# Substitutions at the interface of a minibinder and a winged helix-turn-helix protein

The target was a winged helix-turn-helix domain-containing protein from Parabacteroides pacaensis, and the sequence used may represent a single domain of it. Its binding site spanned strands, loops and helices, and mixed hydrophobic with charged side chains.

Target sequence: MDAINENQHSNSKGIRKLESGNYEIGTLLFKVKMLCLYDVNGKEIELNYQQAKLLKMLLEDDDHFISKETAINIFWEDDKDVTKKSDLYDRFNTCVARLRKALSKDKDIELLCKTKKGYQLIVNNNPTEKENE

Starting minibinder, 67 residues: SPPLFYRLSDESLIYLIEEYVKSGGSDAALKAAAEAALAKEGIKSSPAEIEQLMRDVKKRARVLQQQ

Predicted starting complex, target first:
């Protein structure tokens, strides 16, 4: 269990929904209606449409989570009857991997794999010190 | 400095895209809309920054219309 909080600093790198409806993700900015992502310097980080939609769905979920079943239903519904489920999962994992690479401009951002469930977007800027001895 | 597309509000960017599309892709219509949006938000800009904004709006319009 985490014995945290007294050594945590307030940090602006979390996931914050702005009044505009856009998101700060660590140091990155995602413009939801434009489906575009920017780094801290205002340089665009290229996303294809599927990657941008995946990011949008993660951000708009209260837990910043998407199940692999939900993702398959949104992106590959037409293929479910003719394609092995394991192949559809591989497509989802590939999309996640490409989104993860795009988000790597901020090293504190993770797409955390929730084994057998899906993925959760987090910002690791709550350093958990393992000691407090 | 960050590009104007990054700095402008979503409402302004939507307005620019809509005016561009409604005009049938008119550069003059887009430029007028861009100048109006920048003035409304109180953002000073150079001609070069406005040209970049117009390119960014055109790019985004194409992306948002793809399947």
């Amino acid at each position: 269990m985490d014995a945290i909080n007294e050594n945590q600093h307030s940090n602006s790198k979390g996931i914050r929904k702005l009044e505009s409806g856009n998101y700060e993700i660590g140091t990155l900015l995602f413009k939801v209606k434009m489906l575009c992502l920017y780094d801290v310097n205002g340089k665009e980080i290229e996303l294809n449409y599927q990657q941008a939609k995946l990011l949008k769905m993660l951000l708009e979920d209260d837990d910043h989570f998407i199940s692999k079943e939900t993702a398959i239903n949104i992106f590959w519904e037409d293929d479910k009857d003719v394609t092995k489920k394991s192949d559809l999962y591989d497509r989802f994992n590939t999309c996640v991997a490409r989104l993860r690479k795009a988000l790597s401009k901020d090293k504190d951002i993770e797409l955390l794999c929730k084994t057998k469930k899906g993925y959760q977007l987090i910002v690791n800027n709550n350093p958990t010190e393992k000691e407090n001895e | 400095s960050p590009p104007l597309f990054y700095r402008l509000s979503d409402e302004s960017l939507i307005y620019l895209i809509e005016e561009y599309v409604k005009s049938g892709g008119s550069d003059a219509a887009l430029k007028a809309a861009a100048e109006a949006a920048l003035a409304k938000e109180g953002i000073k800009s150079s001609p070069a920054e406005i040209e970049q904004l117009m390119r960014d709006v055109k790019k985004r319009a194409r992306v948002l219309q793809q399947q």

Initially, the binder's N-terminal loop ran past target L29, K31, Y38 and G42. Its first helix lay against target N22, K31, K33 and M34, and its third helix met target M34, E44 and E46. At each step, a script made substitutions in the best design so far, termed the baseline. All structures and binding outcomes described here came from computation, and none was measured.

## The N-terminal loop and the helices around target M34

The first step was P3S+I17V. Binder P3, in the loop, had rested on target G42, and binder I17, in the first helix, on target M34. Predicted affinity increased, and the variant became the baseline. S3 made no stable contact, V17 still met M34, and binder Q66 and Q67 now lay against target Y49. A shift in how the binder sat may have helped, but neither substitution was isolated.

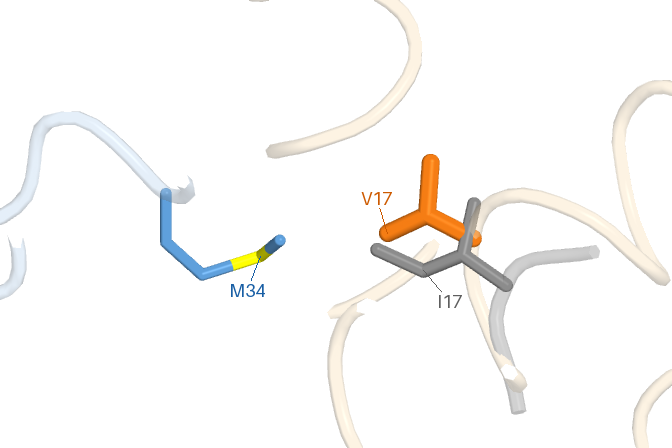
Binder I17V beside target M34, with the old side chain in gray, the new one in orange and the target residue in blue. Throughout, dashed lines are the polar contacts of just the one model drawn; a bond that most other predictions lack is treated as absent in the text.

Y6M replaced a binder tyrosine that lay against target L29, Y38 and G42 and whose backbone hydrogen-bonded to target K31. The result was a decrease in predicted affinity, so Y6 stayed. Of those contacts, methionine kept only Y38, although binder F5 also reached Y38 and binder D10 formed a salt bridge with K31. The broad ring probably covered this patch better than a flexible chain could.

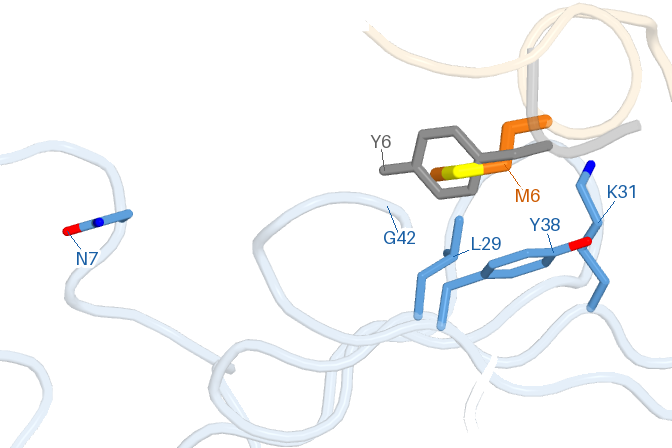
Binder Y6M among target L29, K31, Y38 and G42.

In L13I+K59R, the binder leucine had contacted target M34, and the lysine had formed salt bridges with target E44 and E46. Predicted affinity decreased sharply, and the pair was discarded. The variant could not be placed reliably on the target, leaving no contacts to interpret. Since hydrophobicity and charge were preserved, side-chain shape may have mattered at either position.

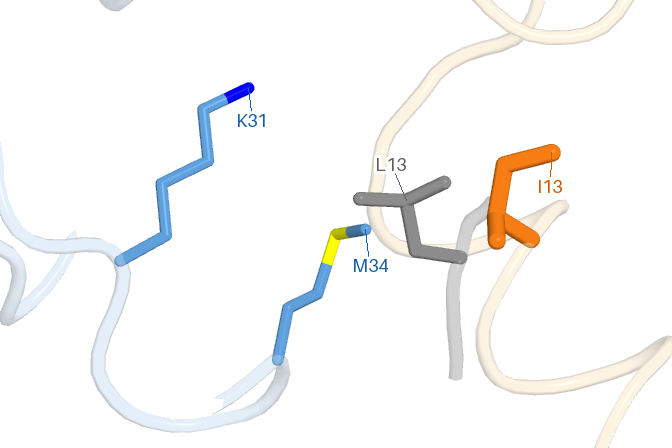
Binder L13I with target K31 and M34.

The next step, L8K+Q67T, altered both ends of the binder. The backbone of L8 had hydrogen-bonded to target K31, while Q67 had leaned on target Y49. A large decrease in predicted affinity left the baseline unchanged. No dependable binding arrangement emerged. Repulsion between the new lysine and K31 was one possible cause, inseparable from any effect of shortening residue 67.

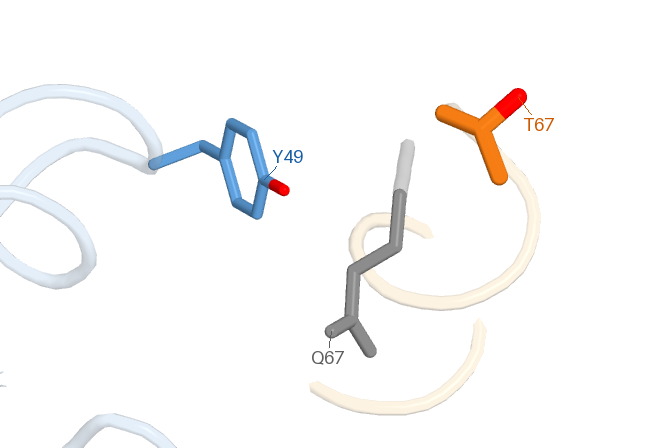
Binder Q67T near target Y49, with the variant superimposed on the earlier design's pose.

Y6D returned to the binder tyrosine that covered target L29, Y38 and G42. Predicted affinity decreased greatly, and tyrosine was again retained. The variant's position on the target was uncertain. Together with Y6M, this suggested a need for nonpolar surface, which methionine partly supplied and a short, charged aspartate did not.

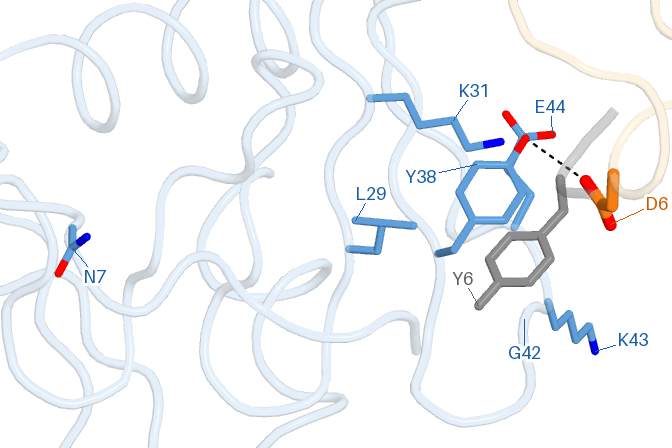
Binder Y6D with target residues including L29, K31, Y38 and G42.

L13I+L64V exchanged two binder leucines that touched target M34, with L64 also touching target L35. This pair brought a steep decrease in predicted affinity and was dropped. No trustworthy complex was obtained. Isoleucine and valine branch close to the backbone and suit helices less well than leucine, which may have disturbed the packing. L13I was never tested alone, so its share remained unknown.

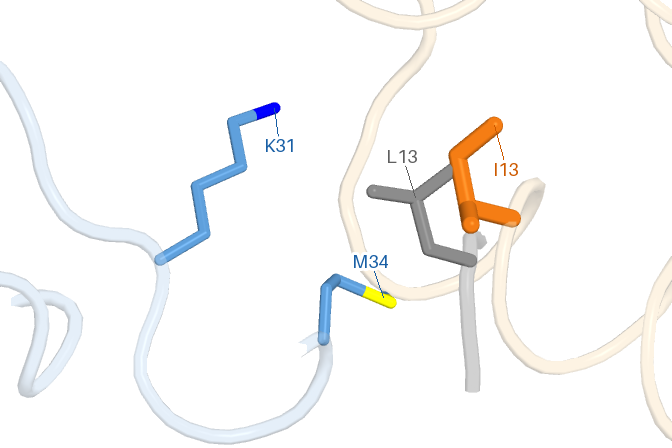
Binder L13I next to target K31 and M34.

## The interface along target C36 and Y38

F5M changed a binder loop residue whose ring lay on target M34 and whose backbone hydrogen-bonded to target K31. Predicted affinity increased greatly, and M5 entered the baseline. The methionine kept the backbone bond and settled against target Y38, while binder S3 gained hydrogen bonding to the backbone of target G42. Binder D56 also came near the like-charged target E44. The more flexible side chain probably let the loop fit more closely.

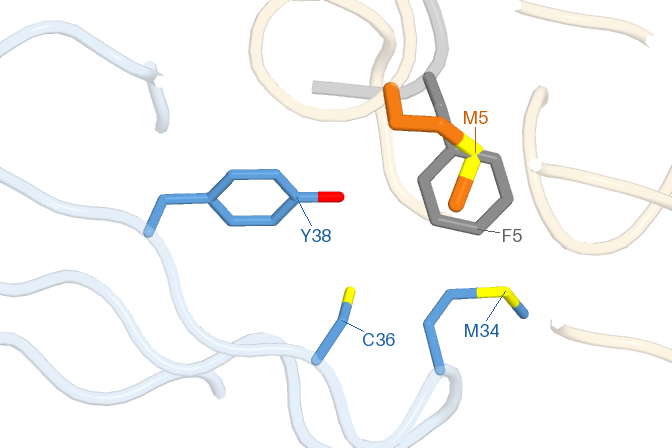
Binder F5M with target M34, C36 and Y38.

R60Q followed in the binder's third helix. The arginine had hydrogen-bonded to the backbone of target M34 and L35, contacted M34 and C36, and formed a salt bridge with target E44. An increase in predicted affinity made this variant the baseline. Glutamine preserved the backbone bonds and packing without the salt bridge. Binder Q67 gained contact with L35, and binder S3 now held target G42 only backbone to backbone. Hydrogen bonding and fit apparently mattered more here than positive charge.

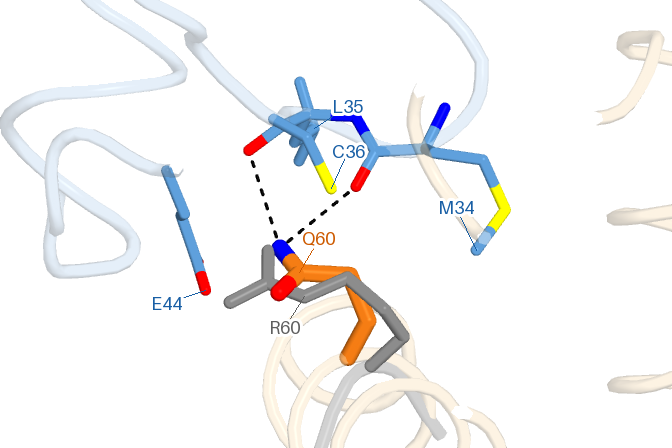
Binder R60Q with target M34, L35, C36 and E44.

M5F restored phenylalanine where the binder methionine had a backbone hydrogen bond to target K31. Predicted affinity decreased, and M5 was kept. The ring returned to target M34, and the backbone bond disappeared. The binder also lost the bonds from S3 to target G42 and from L8 to K31, along with the contact of Y6 with target L29. This supported the inference that residue 5 influenced how the whole loop lay.

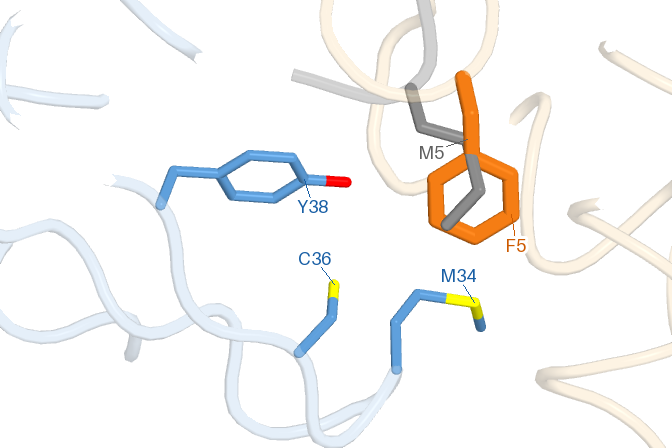
Binder M5F with target M34, C36 and Y38.

R7G+D10E involved the junction of the binder's loop and first helix, where R7 had only grazed target K31 and D10 had hydrogen-bonded to target N22. Predicted affinity showed a large decrease, and neither change was kept. The binding mode was unresolved. Glycine may have loosened the loop, or the longer glutamate may have fitted poorly against N22.

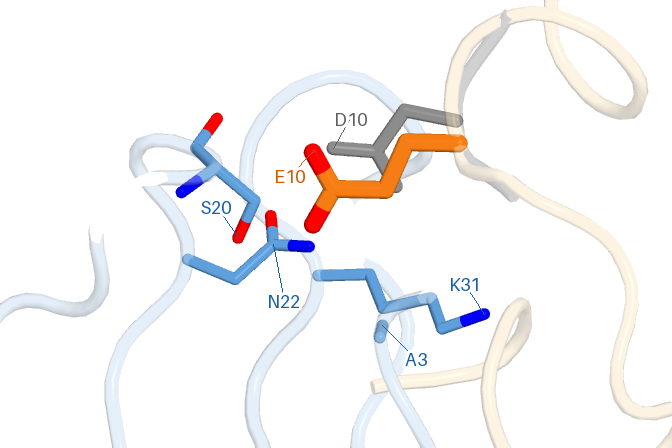
Binder D10E near target S20, N22 and K31, with the variant superimposed on the earlier design's pose.

## The third helix against target L35, E44 and Y49

Q60F replaced the binder glutamine that bonded to the backbone of target M34 and L35 and rested on M34 and C36. Predicted affinity decreased markedly, so Q60 remained. Phenylalanine contacted target K33 and M34, but its ring could not supply the hydrogen bonds. Binder V17 lost M34, and binder L64 lost M34 and L35, suggesting that the bulky ring also displaced its neighbours.

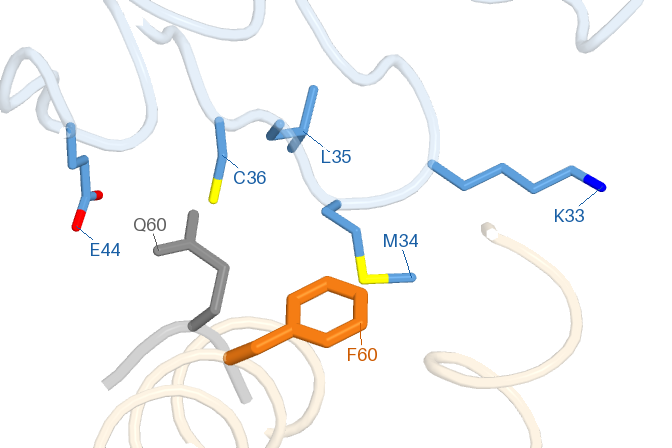
Binder Q60F among target K33, M34, L35, C36 and E44.

V63F enlarged a binder residue that sat against target Y49. It decreased predicted affinity and was not adopted. The ring touched target L35, N48, Y49 and A52, and binder M5 and L13 picked up target Y38 and K31, respectively. However, binder Q60 lost its hydrogen bond to L35, and binder Q67 no longer touched that residue. The added packing seemingly did not compensate for this disturbance.

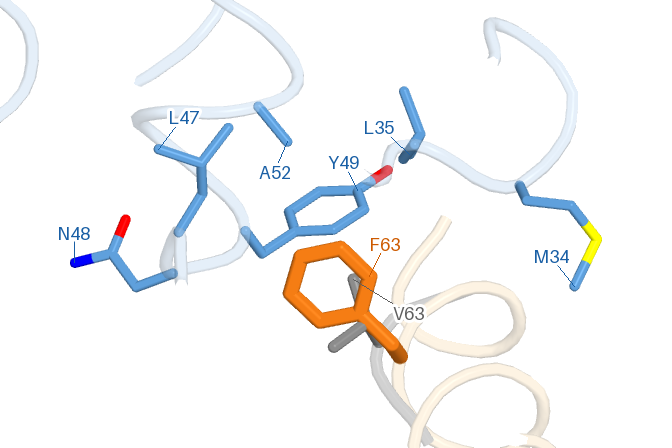
Binder V63F with target residues including L35, N48, Y49 and A52.

D56R reversed the charge of a binder aspartate lying close to the similarly negative target E44. Predicted affinity decreased, and the baseline kept D56. The arginine formed a salt bridge with E44 and lay against target E46, but binder K59 lost its own bridge to E44. The new charge may therefore have competed with an existing interaction instead of adding to it.

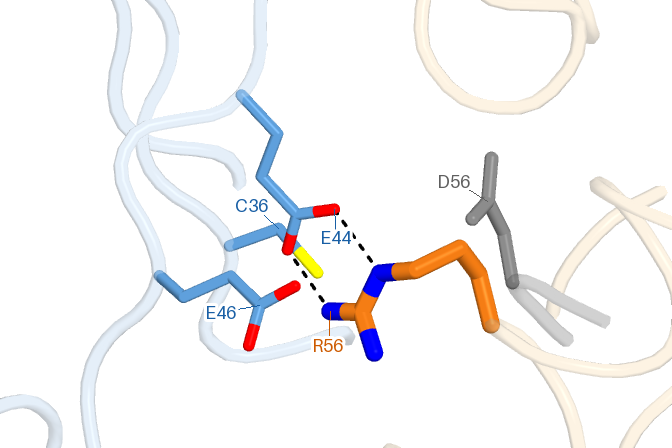
Binder D56R with target C36, E44 and E46.

## The binder's ends and its helical face

P2L altered a binder proline that made only glancing contact with target N41 and G42. The decrease in predicted affinity was large, and proline was retained. Leucine touched the same residues just as lightly, but binder S3 lost its backbone bond to G42, while binder M5 gained contact with target M34. Proline's rigidity had probably helped to position the adjacent backbone.

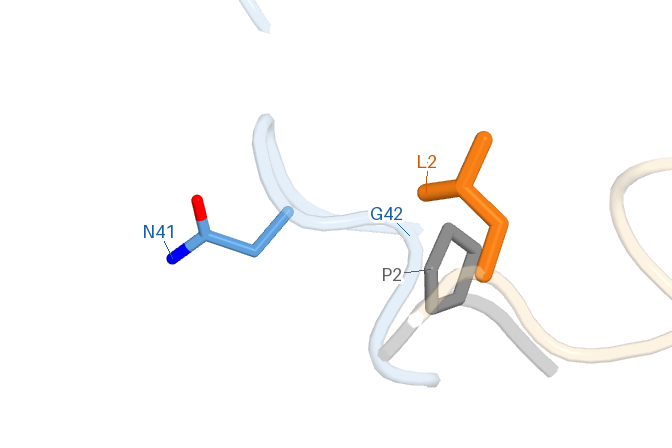
Binder P2L beside target N41 and G42.

Before V17I+Q66E, binder V17 had rested on target M34 and binder Q66 on target Y49. With this pair, predicted affinity decreased, and the baseline stood. Both new residues kept those partners, yet binder Q60 no longer packed against M34, nor binder Q67 against target L35. Extra bulk or the new charge might have shifted the third helix, but the two could not be distinguished.

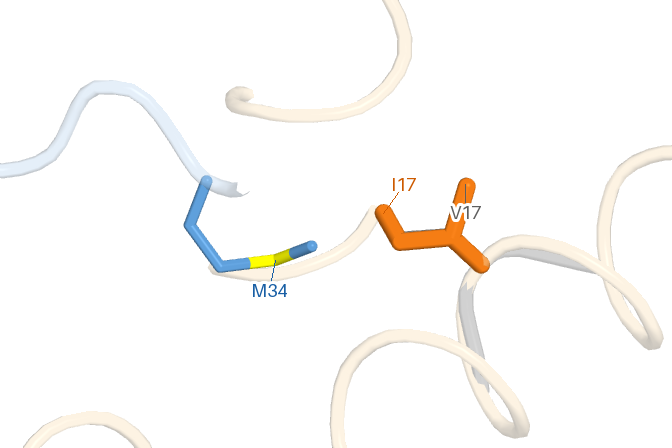
Binder V17I beside target M34.

V63E put a charged residue in place of the binder valine adjoining target Y49. Predicted affinity decreased steeply, and V63 stayed. Glutamate scarcely reached Y49, binder Q66 lost that contact, and binder Q60 lost its bonds to the backbone of target M34 and L35. As with V63F, the change seemed to unsettle Q60, implying that a compact nonpolar residue held the helix in place.

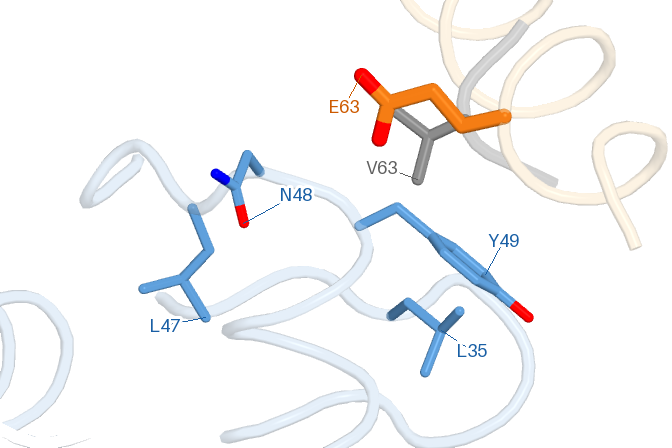
Binder V63E with target L35, L47, N48 and Y49.

D10G+Q60N removed the binder side chain that hydrogen-bonded to target N22 and shortened the one that reached the backbone of target M34 and L35. A sharp decrease in predicted affinity followed, and both were set aside. The binder had no reliable placement. Asparagine may have been too short, or glycine may have cost the N22 bond and weakened the first helix.

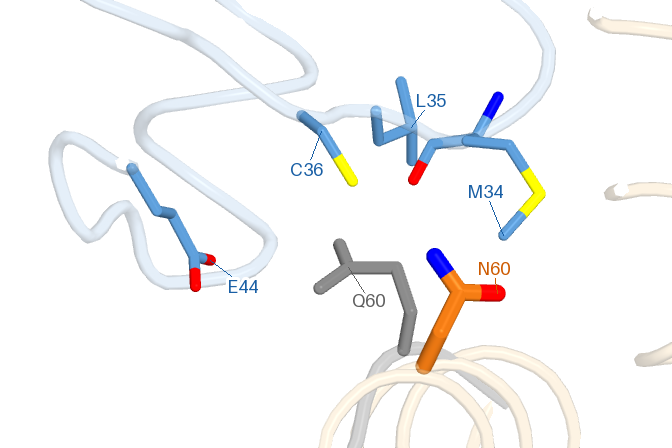
Binder Q60N near target M34, L35, C36 and E44, with the variant superimposed on the earlier design's pose.

L13R introduced arginine where the binder leucine met target M34. Predicted affinity decreased greatly, and L13 was kept. No well-defined complex was predicted. A long, charged side chain was probably ill suited to this hydrophobic contact, particularly with the positive target K31 nearby.

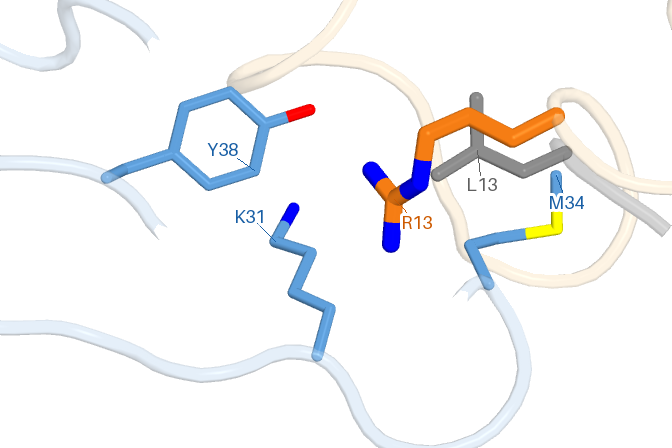
Binder L13R with target K31, M34 and Y38.

## The interface as a whole

The best design carried P3S+F5M+I17V+R60Q, and its predicted affinity had increased greatly over that of the starting design. Its interface was modelled with confidence.

Final sequence: SPSLMYRLSDESLIYLVEEYVKSGGSDAALKAAAEAALAKEGIKSSPAEIEQLMRDVKKQARVLQQQ

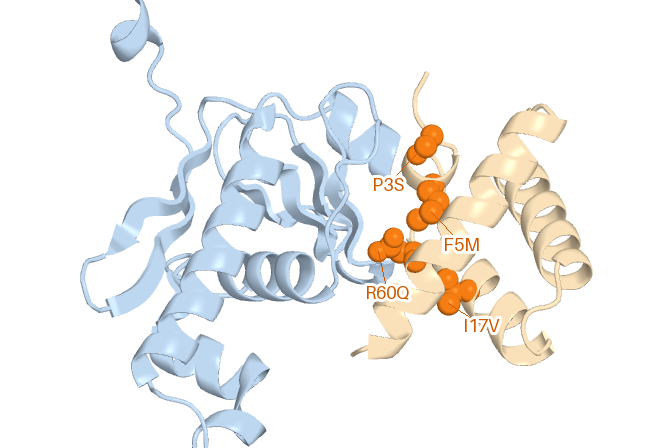
The whole final complex, with the target in pale blue, the binder in pale orange and the side chains that differ from the start as orange spheres.

In the binder's loop, the predictions favored a backbone able to hydrogen-bond to target K31 and G42. This went with proline at position 2, methionine over phenylalanine at 5, and a tyrosine at 6 spanning target L29, Y38 and G42. Around target M34 they favored the aliphatic binder residues L13, V17 and L64, with glutamine at 60 reaching the backbone of M34 and L35. A compact valine at 63 suited target Y49. Binder D10 and K59 supplied polar contacts to target N22 and to target E44 and E46, respectively, although these two positions, like 17 and 64, were changed only in pairs.

The predictions disfavored aspartate at binder position 6, arginine at 13 and glutamate at 63, all charges at packing positions. They also disfavored phenylalanine at 60 or 63, arginine at 56, and both pairs containing L13I. Additional packing or a new salt bridge brought no predicted benefit when it came at the expense of the contacts made by binder K59 or Q60.